Interviewer: How does a small binder cover a surface where exposed phenylalanines and methionines lie beside charged side chains? That is the problem at this site on a nucleotidyltransferase from Verrucomicrobiota.

The target sequence is: MKNKHTILQIIRGIEPEIRDFGVANLWMFGSAARDETIIHDVDFLVEFVDRPSFMAFMNLKFFLEEKIGMPVDLFTKQSCPDRFMRRIKSDLLHVA

The starting minibinder, 63 residues long, is: RLELTERHIAALQQVIRKRRKLAGDEPRPVPTPDQIRRLSDDDLARLLGDPGPAVLEEIRRRQ

Predicted structure:
Amino acid sequence: MKNKHTILQIIRGIEPEIRDFGVANLWMFGSAARDETIIHDVDFLVEFVDRPSFMAFMNLKFFLEEKIGMPVDLFTKQSCPDRFMRRIKSDLLHVA
Amino acid sequence: RLELTERHIAALQQVIRKRRKLAGDEPRPVPTPDQIRRLSDDDLARLLGDPGPAVLEEIRRRQ
């Protein structure tokens, strides 16, 4: 089980690869961003430069899981209605 | 058409569940694996984006 600091270090080390997936911005939110004692999965909000295919989205999710070693939940910025954004806004941490 | 694995299907189902939960929507069954396998690549991408009620209803009707 990894903490917030370790997860952020991993993301910094793979930032060029993340950009190669066509990512413009990446935010962490939820229990990992709040640095909770127990983190079961890592939640990310992603903004792509261009709209991704389904496979491109899933390949990014699996890549992050492989590098972090924890389950990843990935959400596109376009898929998030205002209600969703309001609930996560206070947690958002820009990580790439 | 690209190959869908069990891992892809489970991941899509989880995205739908968590998005509904965070949006405060009523829980509803997610599409089954067979329904997902019948979707075009475009429909899969629409489900990942912001699939308003009309998109979800259209996909349901085609199942």
């Amino acid at each position: 089980m990894k903490n917030k600091h370790t997860i952020l270090q991993i993301i910094r080390g793979i930032e060029p690869e993340i950009r190669d997936f066509g990512v413009a911005n990446l935010w962490m939110f939820g229990s990992a961003a709040r640095d909770e004692t127990i983190i079961h999965d890592v939640d990310f909000l992603v903004e792509f430069v261009d709209r991704p295919s389904f496979m491109a989205f899933m390949n990014l999710k699996f890549f992050l899981e492989e590098k972090i070693g924890m389950p990843v939940d990935l959400f596109t910025k376009q898929s998030c209605p205002d209600r969703f954004m309001r609930r996560i806004k206070s947690d958002l941490l820009h990580v790439a | 058409r690209l190959e869908l694995t069990e891992r892809h299907i489970a991941a899509l189902q989880q995205v739908i569940r968590k998005r509904r939960k965070l949006a405060g929507d009523e829980p509803r069954p997610v599409p089954t694996p067979d329904q997902i396998r019948r979707l075009s690549d475009d429909d899969l991408a629409r489900l990942l984006g912001d699939p308003g009620p009309a998109v979800l209803e259209e996909i349901r009707r085609r199942q």

Designer: It has to bury greasy surface without stranding charges away from water. Every structure and binding outcome here is computed rather than measured.

Interviewer: The starting design is our baseline. What does G49→K do in the binder's third helix?

Designer: G49 only grazes target T76 and S79. The mutation is predicted to weaken binding. Lysine rests against target S79 but brings its positive charge near target R51, so repulsion probably outweighs the added contact.

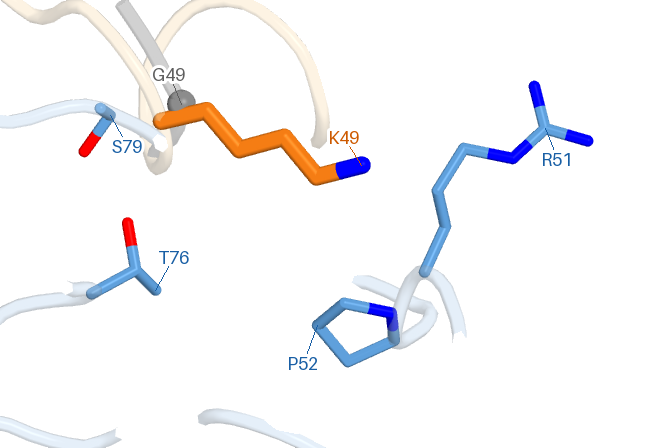
G49→K beside target R51, P52, T76 and S79, with the old side chain gray, the new one orange and target residues blue. Here and below, any dashes link polar atoms that lie close in one sampled model; the text counts only contacts that most of the models share.

Interviewer: How about R7→N + A23→D + L44→W?

Designer: In the first helix, R7 touches target F62 and forms a salt bridge with target E65, while A23 has a backbone hydrogen bond with target R83. L44, in the third helix, meets target F54. This candidate is predicted to bind far more weakly. No reliable pose emerges, and the blame cannot be divided among the mutations.

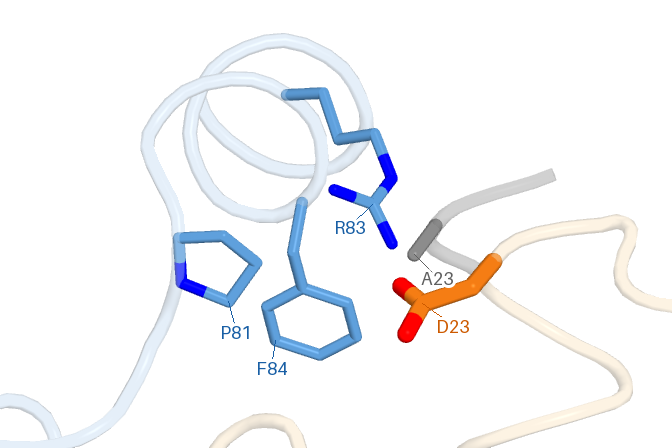
A23→D near target P81, R83 and F84.

Interviewer: And L44→F alone?

Designer: That replaces the leucine lying against target F54, and it is predicted to weaken binding. The new placement is uncertain. Pairing aromatic rings sounds attractive, but this spot may need leucine's particular shape.

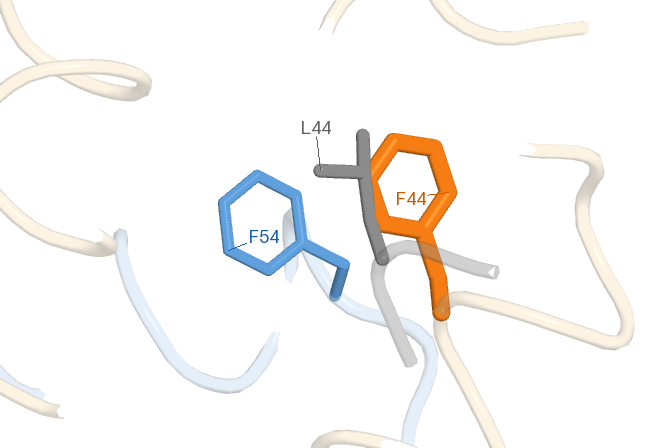
L44→F with target F54.

Interviewer: What happens with H8→Y + R19→A + A45→M?

Designer: In the first helix, H8 contacts target F54, M55, M58 and F62, and R19 leans on target F75. In the third, A45 skims target R51, P52 and F54. Predicted binding is about the same, so the baseline stays. Y8 keeps histidine's partners and adds a hydrogen bond to target N59, A19 still meets target F75, and M45 covers target R51, P52, F54 and F57. Binder R7 loses its salt bridge, however, so gains and losses may cancel.

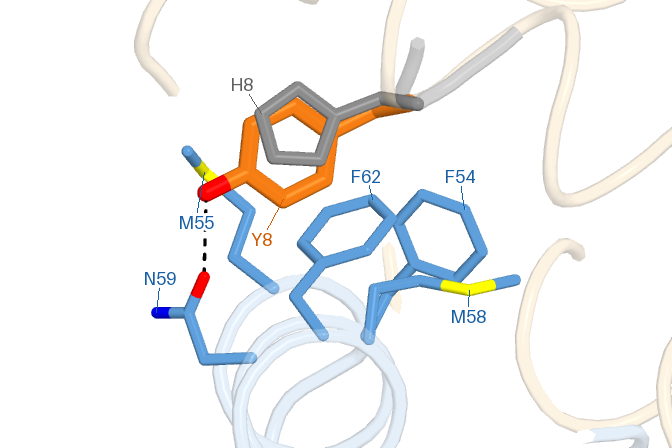
H8→Y among target F54, M55, M58, N59 and F62.

Interviewer: What about L44→F + A45→V + D50→E?

Designer: L44 sits against target F54, A45 brushes the same patch, and D50, in a loop, scarcely reaches target S79. Together the mutations are predicted to weaken binding greatly, with no trustworthy pose. L44→F is already unfavorable alone, and one or both of the others probably add to the cost.

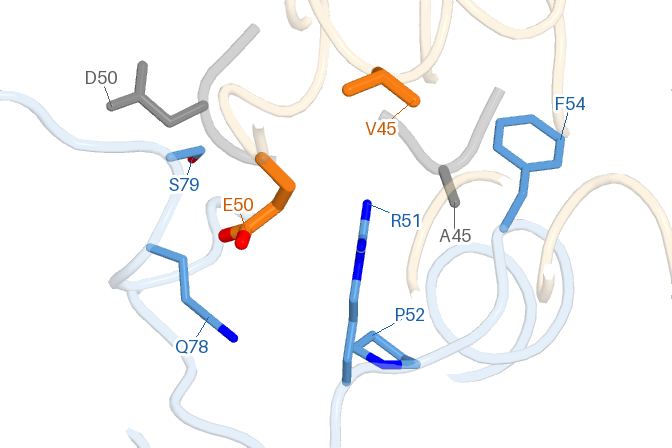
D50→E and A45→V laid onto the baseline pose, near target R51, P52, F54, Q78 and S79.

Interviewer: How does R19→Y + L22→H + L48→M fare?

Designer: R19 touches target F75. L22, late in the first helix, lies against target F29 and F84 and has a backbone hydrogen bond with target R87. L48, in the third, meets target F54 and F57. The candidate is predicted to bind more weakly. Yet Y19 adds target P81 and F84, H22 hydrogen-bonds to target D43, and M48 adds target P52. Placing polar histidine among phenylalanines may be costly, as may losing binder R7's salt bridge, but the contacts don't settle it.

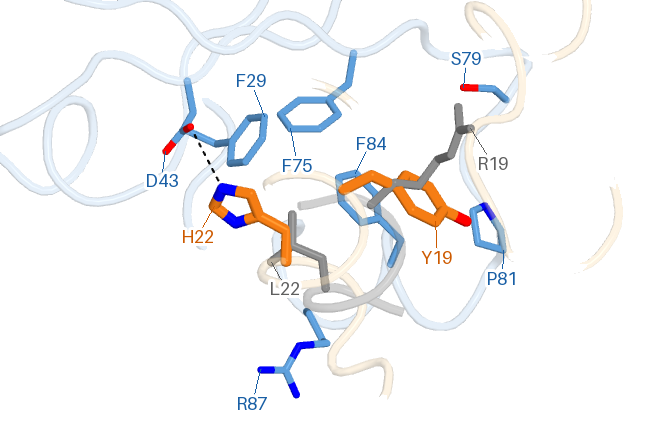
L22→H and R19→Y amid target F29, D43, F75, P81, F84 and R87.

Interviewer: What does K18→D do in the first helix?

Designer: K18 forms salt bridges with target D41 and D73 and rests on target F75. Reversing the charge is predicted to weaken binding sharply. There is no dependable pose, but a carboxylate facing those aspartates would presumably be repelled.

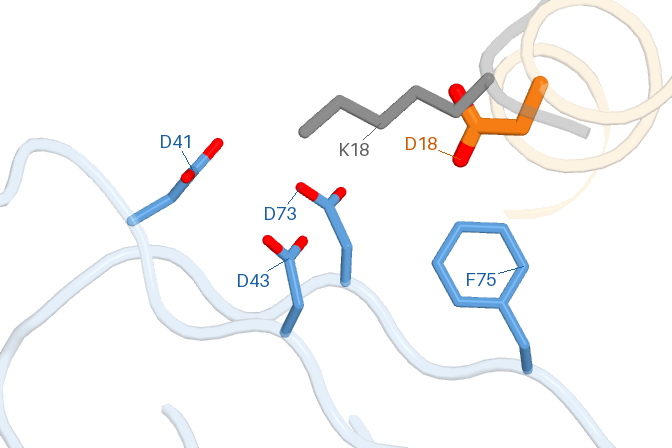
K18→D laid onto the baseline pose, beside target D41, D43, D73 and F75.

Interviewer: And K18→F?

Designer: The same lysine, with its acidic and aromatic partners, gives way to a ring. Much weaker binding is predicted, and the geometry is again unresolved. Hydrophobic bulk apparently cannot stand in for the charge pairing.

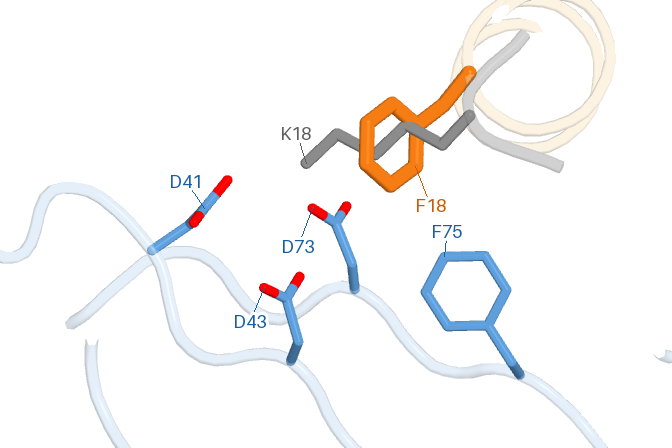
K18→F with target D41, D43, D73 and F75.

Interviewer: What about K18→N?

Designer: Here a neutral amide replaces the charge bridging the target aspartates. This is predicted to weaken binding, though less severely. N18 hydrogen-bonds to target D73 and touches target F75, which may partly make up for the missing salt bridges.

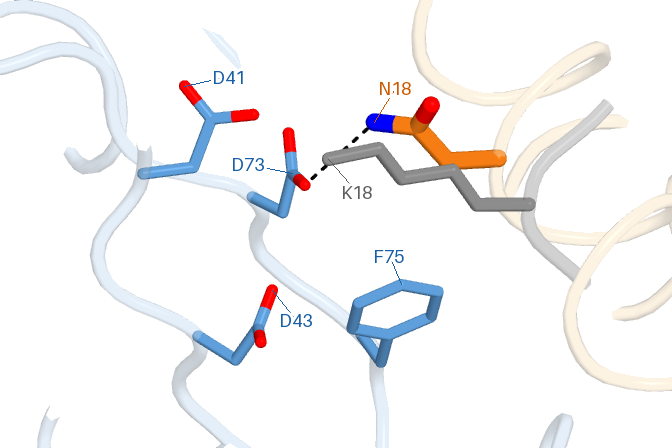
K18→N facing target D41, D43, D73 and F75.

Interviewer: What comes of L22→Q?

Designer: L22 lies against target F29 and F84, and with glutamine the candidate is predicted to bind more weakly. The pose shifts, leaving Q22 only a glancing contact with target D73. New polar contacts appear elsewhere, but binder H8 leaves target F54 and binder A11 leaves target M58. Leucine's nonpolar contact probably helps seat the whole helix.

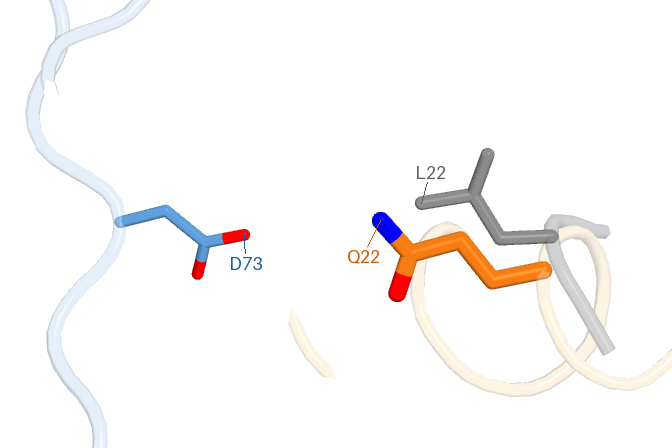
L22→Q near target D73, with the old binder laid onto the new pose.

Interviewer: How about A11→E + D25→F + R46→Q?

Designer: A11, in the first helix, nestles against target M58, K61 and F62. D25, in a loop, forms a salt bridge with target R83, and R46, in the third helix, hardly meets target R51. The set is predicted to weaken binding and gives no credible pose. Crowding at alanine's position or removing the salt bridge could be responsible, but neither is isolated.

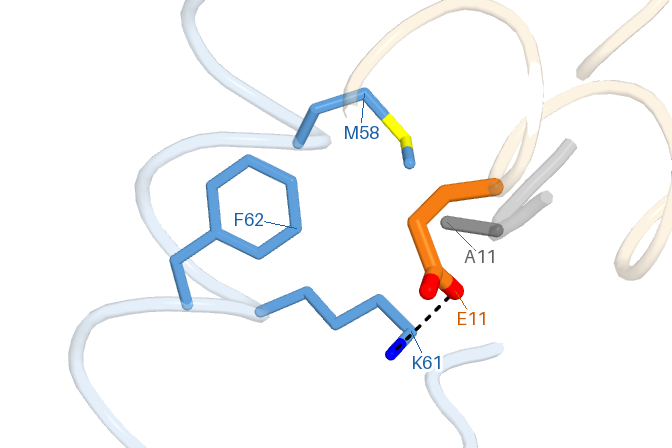
A11→E beside target M58, K61 and F62.

Interviewer: And L4→Y, in the binder's opening loop?

Designer: L4 touches target F54. The tyrosine version is predicted to bind more weakly. Y4 lies on target M55 instead, while binder L2 loses that methionine and binder R7 loses its salt bridge. The larger ring seems to displace a neighbor rather than extend the interface.

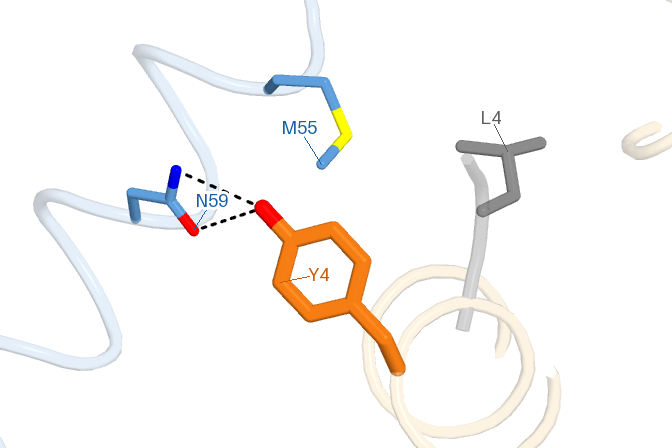
L4→Y near target M55 and N59, with the old binder laid onto the new pose.

Interviewer: What does L44→I do?

Designer: It exchanges the leucine on target F54 for its isomer. The prediction is far weaker binding, with no pose firm enough to interpret. Isoleucine branches closer to the backbone and favors helices less. Taken with phenylalanine's result, this suggests that hydrophobicity alone is insufficient here.

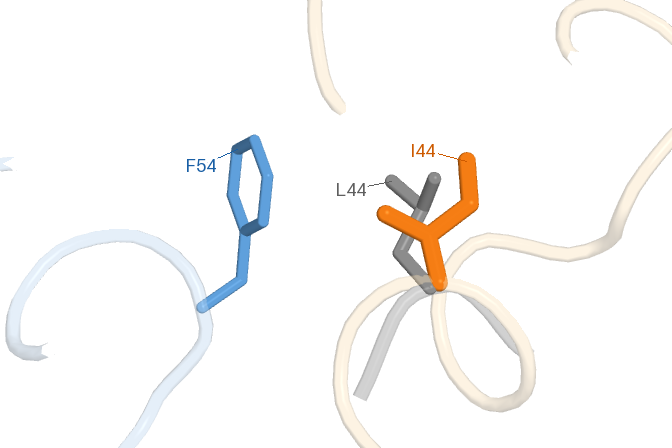
L44→I beside target F54.

Interviewer: What about V15→H, in the first helix?

Designer: V15 makes only faint contact with target F57, L74 and F75. The mutation is predicted to strengthen binding, and it joins the baseline. H15 presses against both phenylalanines and hydrogen-bonds to the backbone of target L74. Its ring probably fills underused space while satisfying a polar backbone group, something valine's side chain cannot do.

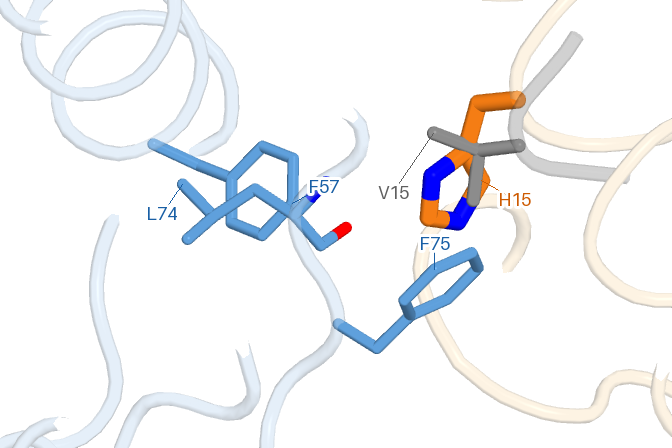
V15→H among target F57, L74 and F75.

Interviewer: On that baseline, how does R19→A + A45→M + L48→V fare?

Designer: R19 rests on target F75, A45 grazes target P52 and F54, and L48 meets target F54 and F57. This candidate is predicted to bind more tightly, so all three mutations carry forward. A19 and V48 retain those partners, while M45 spreads across target R51, P52, S53, F54 and F57. Binder D41 gains a hydrogen bond to target F54's backbone, and binder D42 pairs with target R51, although binder H8 loses target F54 and binder H15 loses target F57.

The third helix may be seated better, but no single mutation earns the credit. R19→A + A45→M brings no predicted gain in the earlier candidate with H8→Y, so context appears to matter.

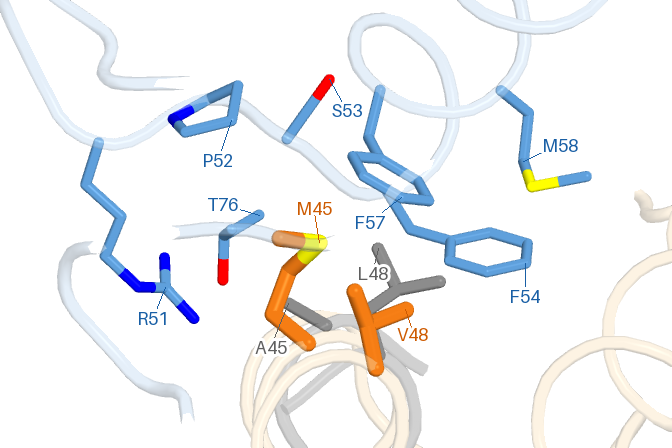
A45→M and L48→V beside target R51, P52, S53, F54 and F57.

Interviewer: And A19→F?

Designer: The baseline's A19 touches only target F75. Phenylalanine is predicted to strengthen binding and is kept. F19 reaches target F75, P81 and F84, plausibly burying more of that nonpolar patch. Tyrosine reaches the same residues in a candidate predicted to bind more weakly, where its hydroxyl or the accompanying mutations may offset the benefit.

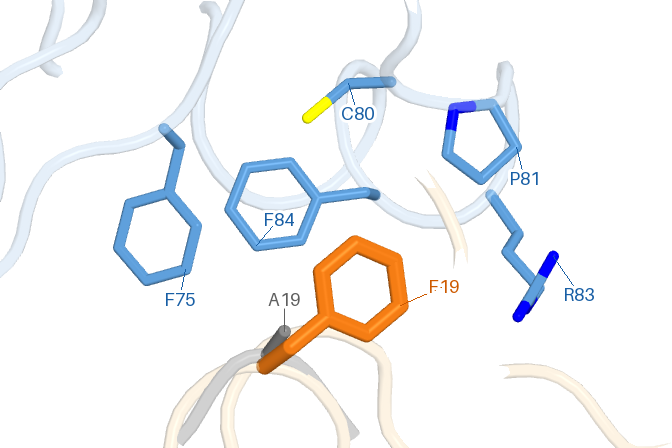
A19→F amid target F75, C80, P81, R83 and F84.

Interviewer: Which design comes out best overall?

Designer: The one carrying V15→H + R19→F + A45→M + L48→V. It is predicted to bind far more tightly than the start, with a confidently modelled interface.

Its sequence is: RLELTERHIAALQQHIRKFRKLAGDEPRPVPTPDQIRRLSDDDLMRLVGDPGPAVLEEIRRRQ

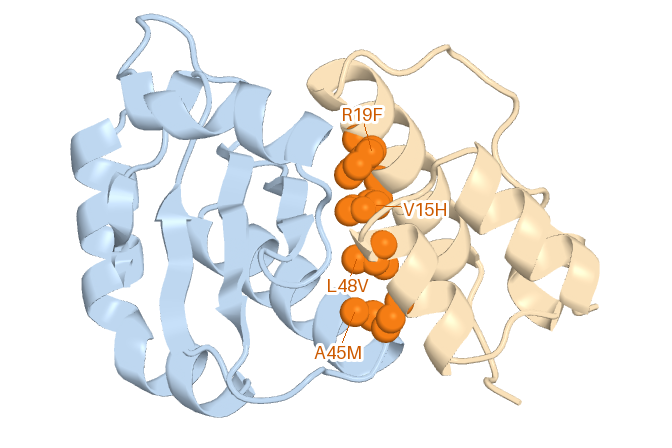
The final complex, with the target pale blue, the binder pale orange and side chains that differ from the start as orange spheres.

Interviewer: So what does this target want from a binder?

Designer: The predictions favor well-fitted nonpolar side chains on its aromatic patches. Binder L4, L12, L44, M45 and V48 gather around target F54, with the last two also covering target F57. Binder F19 and L22 supply a ring and an aliphatic chain for target F75 and F84, while binder H8 and the small A11 lie against target M58 and F62.

They also favor matched polar partners: lysine at binder position 18 for target D41 and D73, and histidine at position 15 for target L74's backbone. In the final model, binder D25 and D50 pair with target R83, and binder D42 with target R51, though their separate contributions are unknown.

On the binder, the predictions argue against removing K18's charge, reshaping L44, making L22 polar, enlarging L4 to tyrosine or placing lysine at position 49. They favor keeping those established contacts and building out small side chains, as at positions 15 and 19, where the target offers complementary chemistry within reach.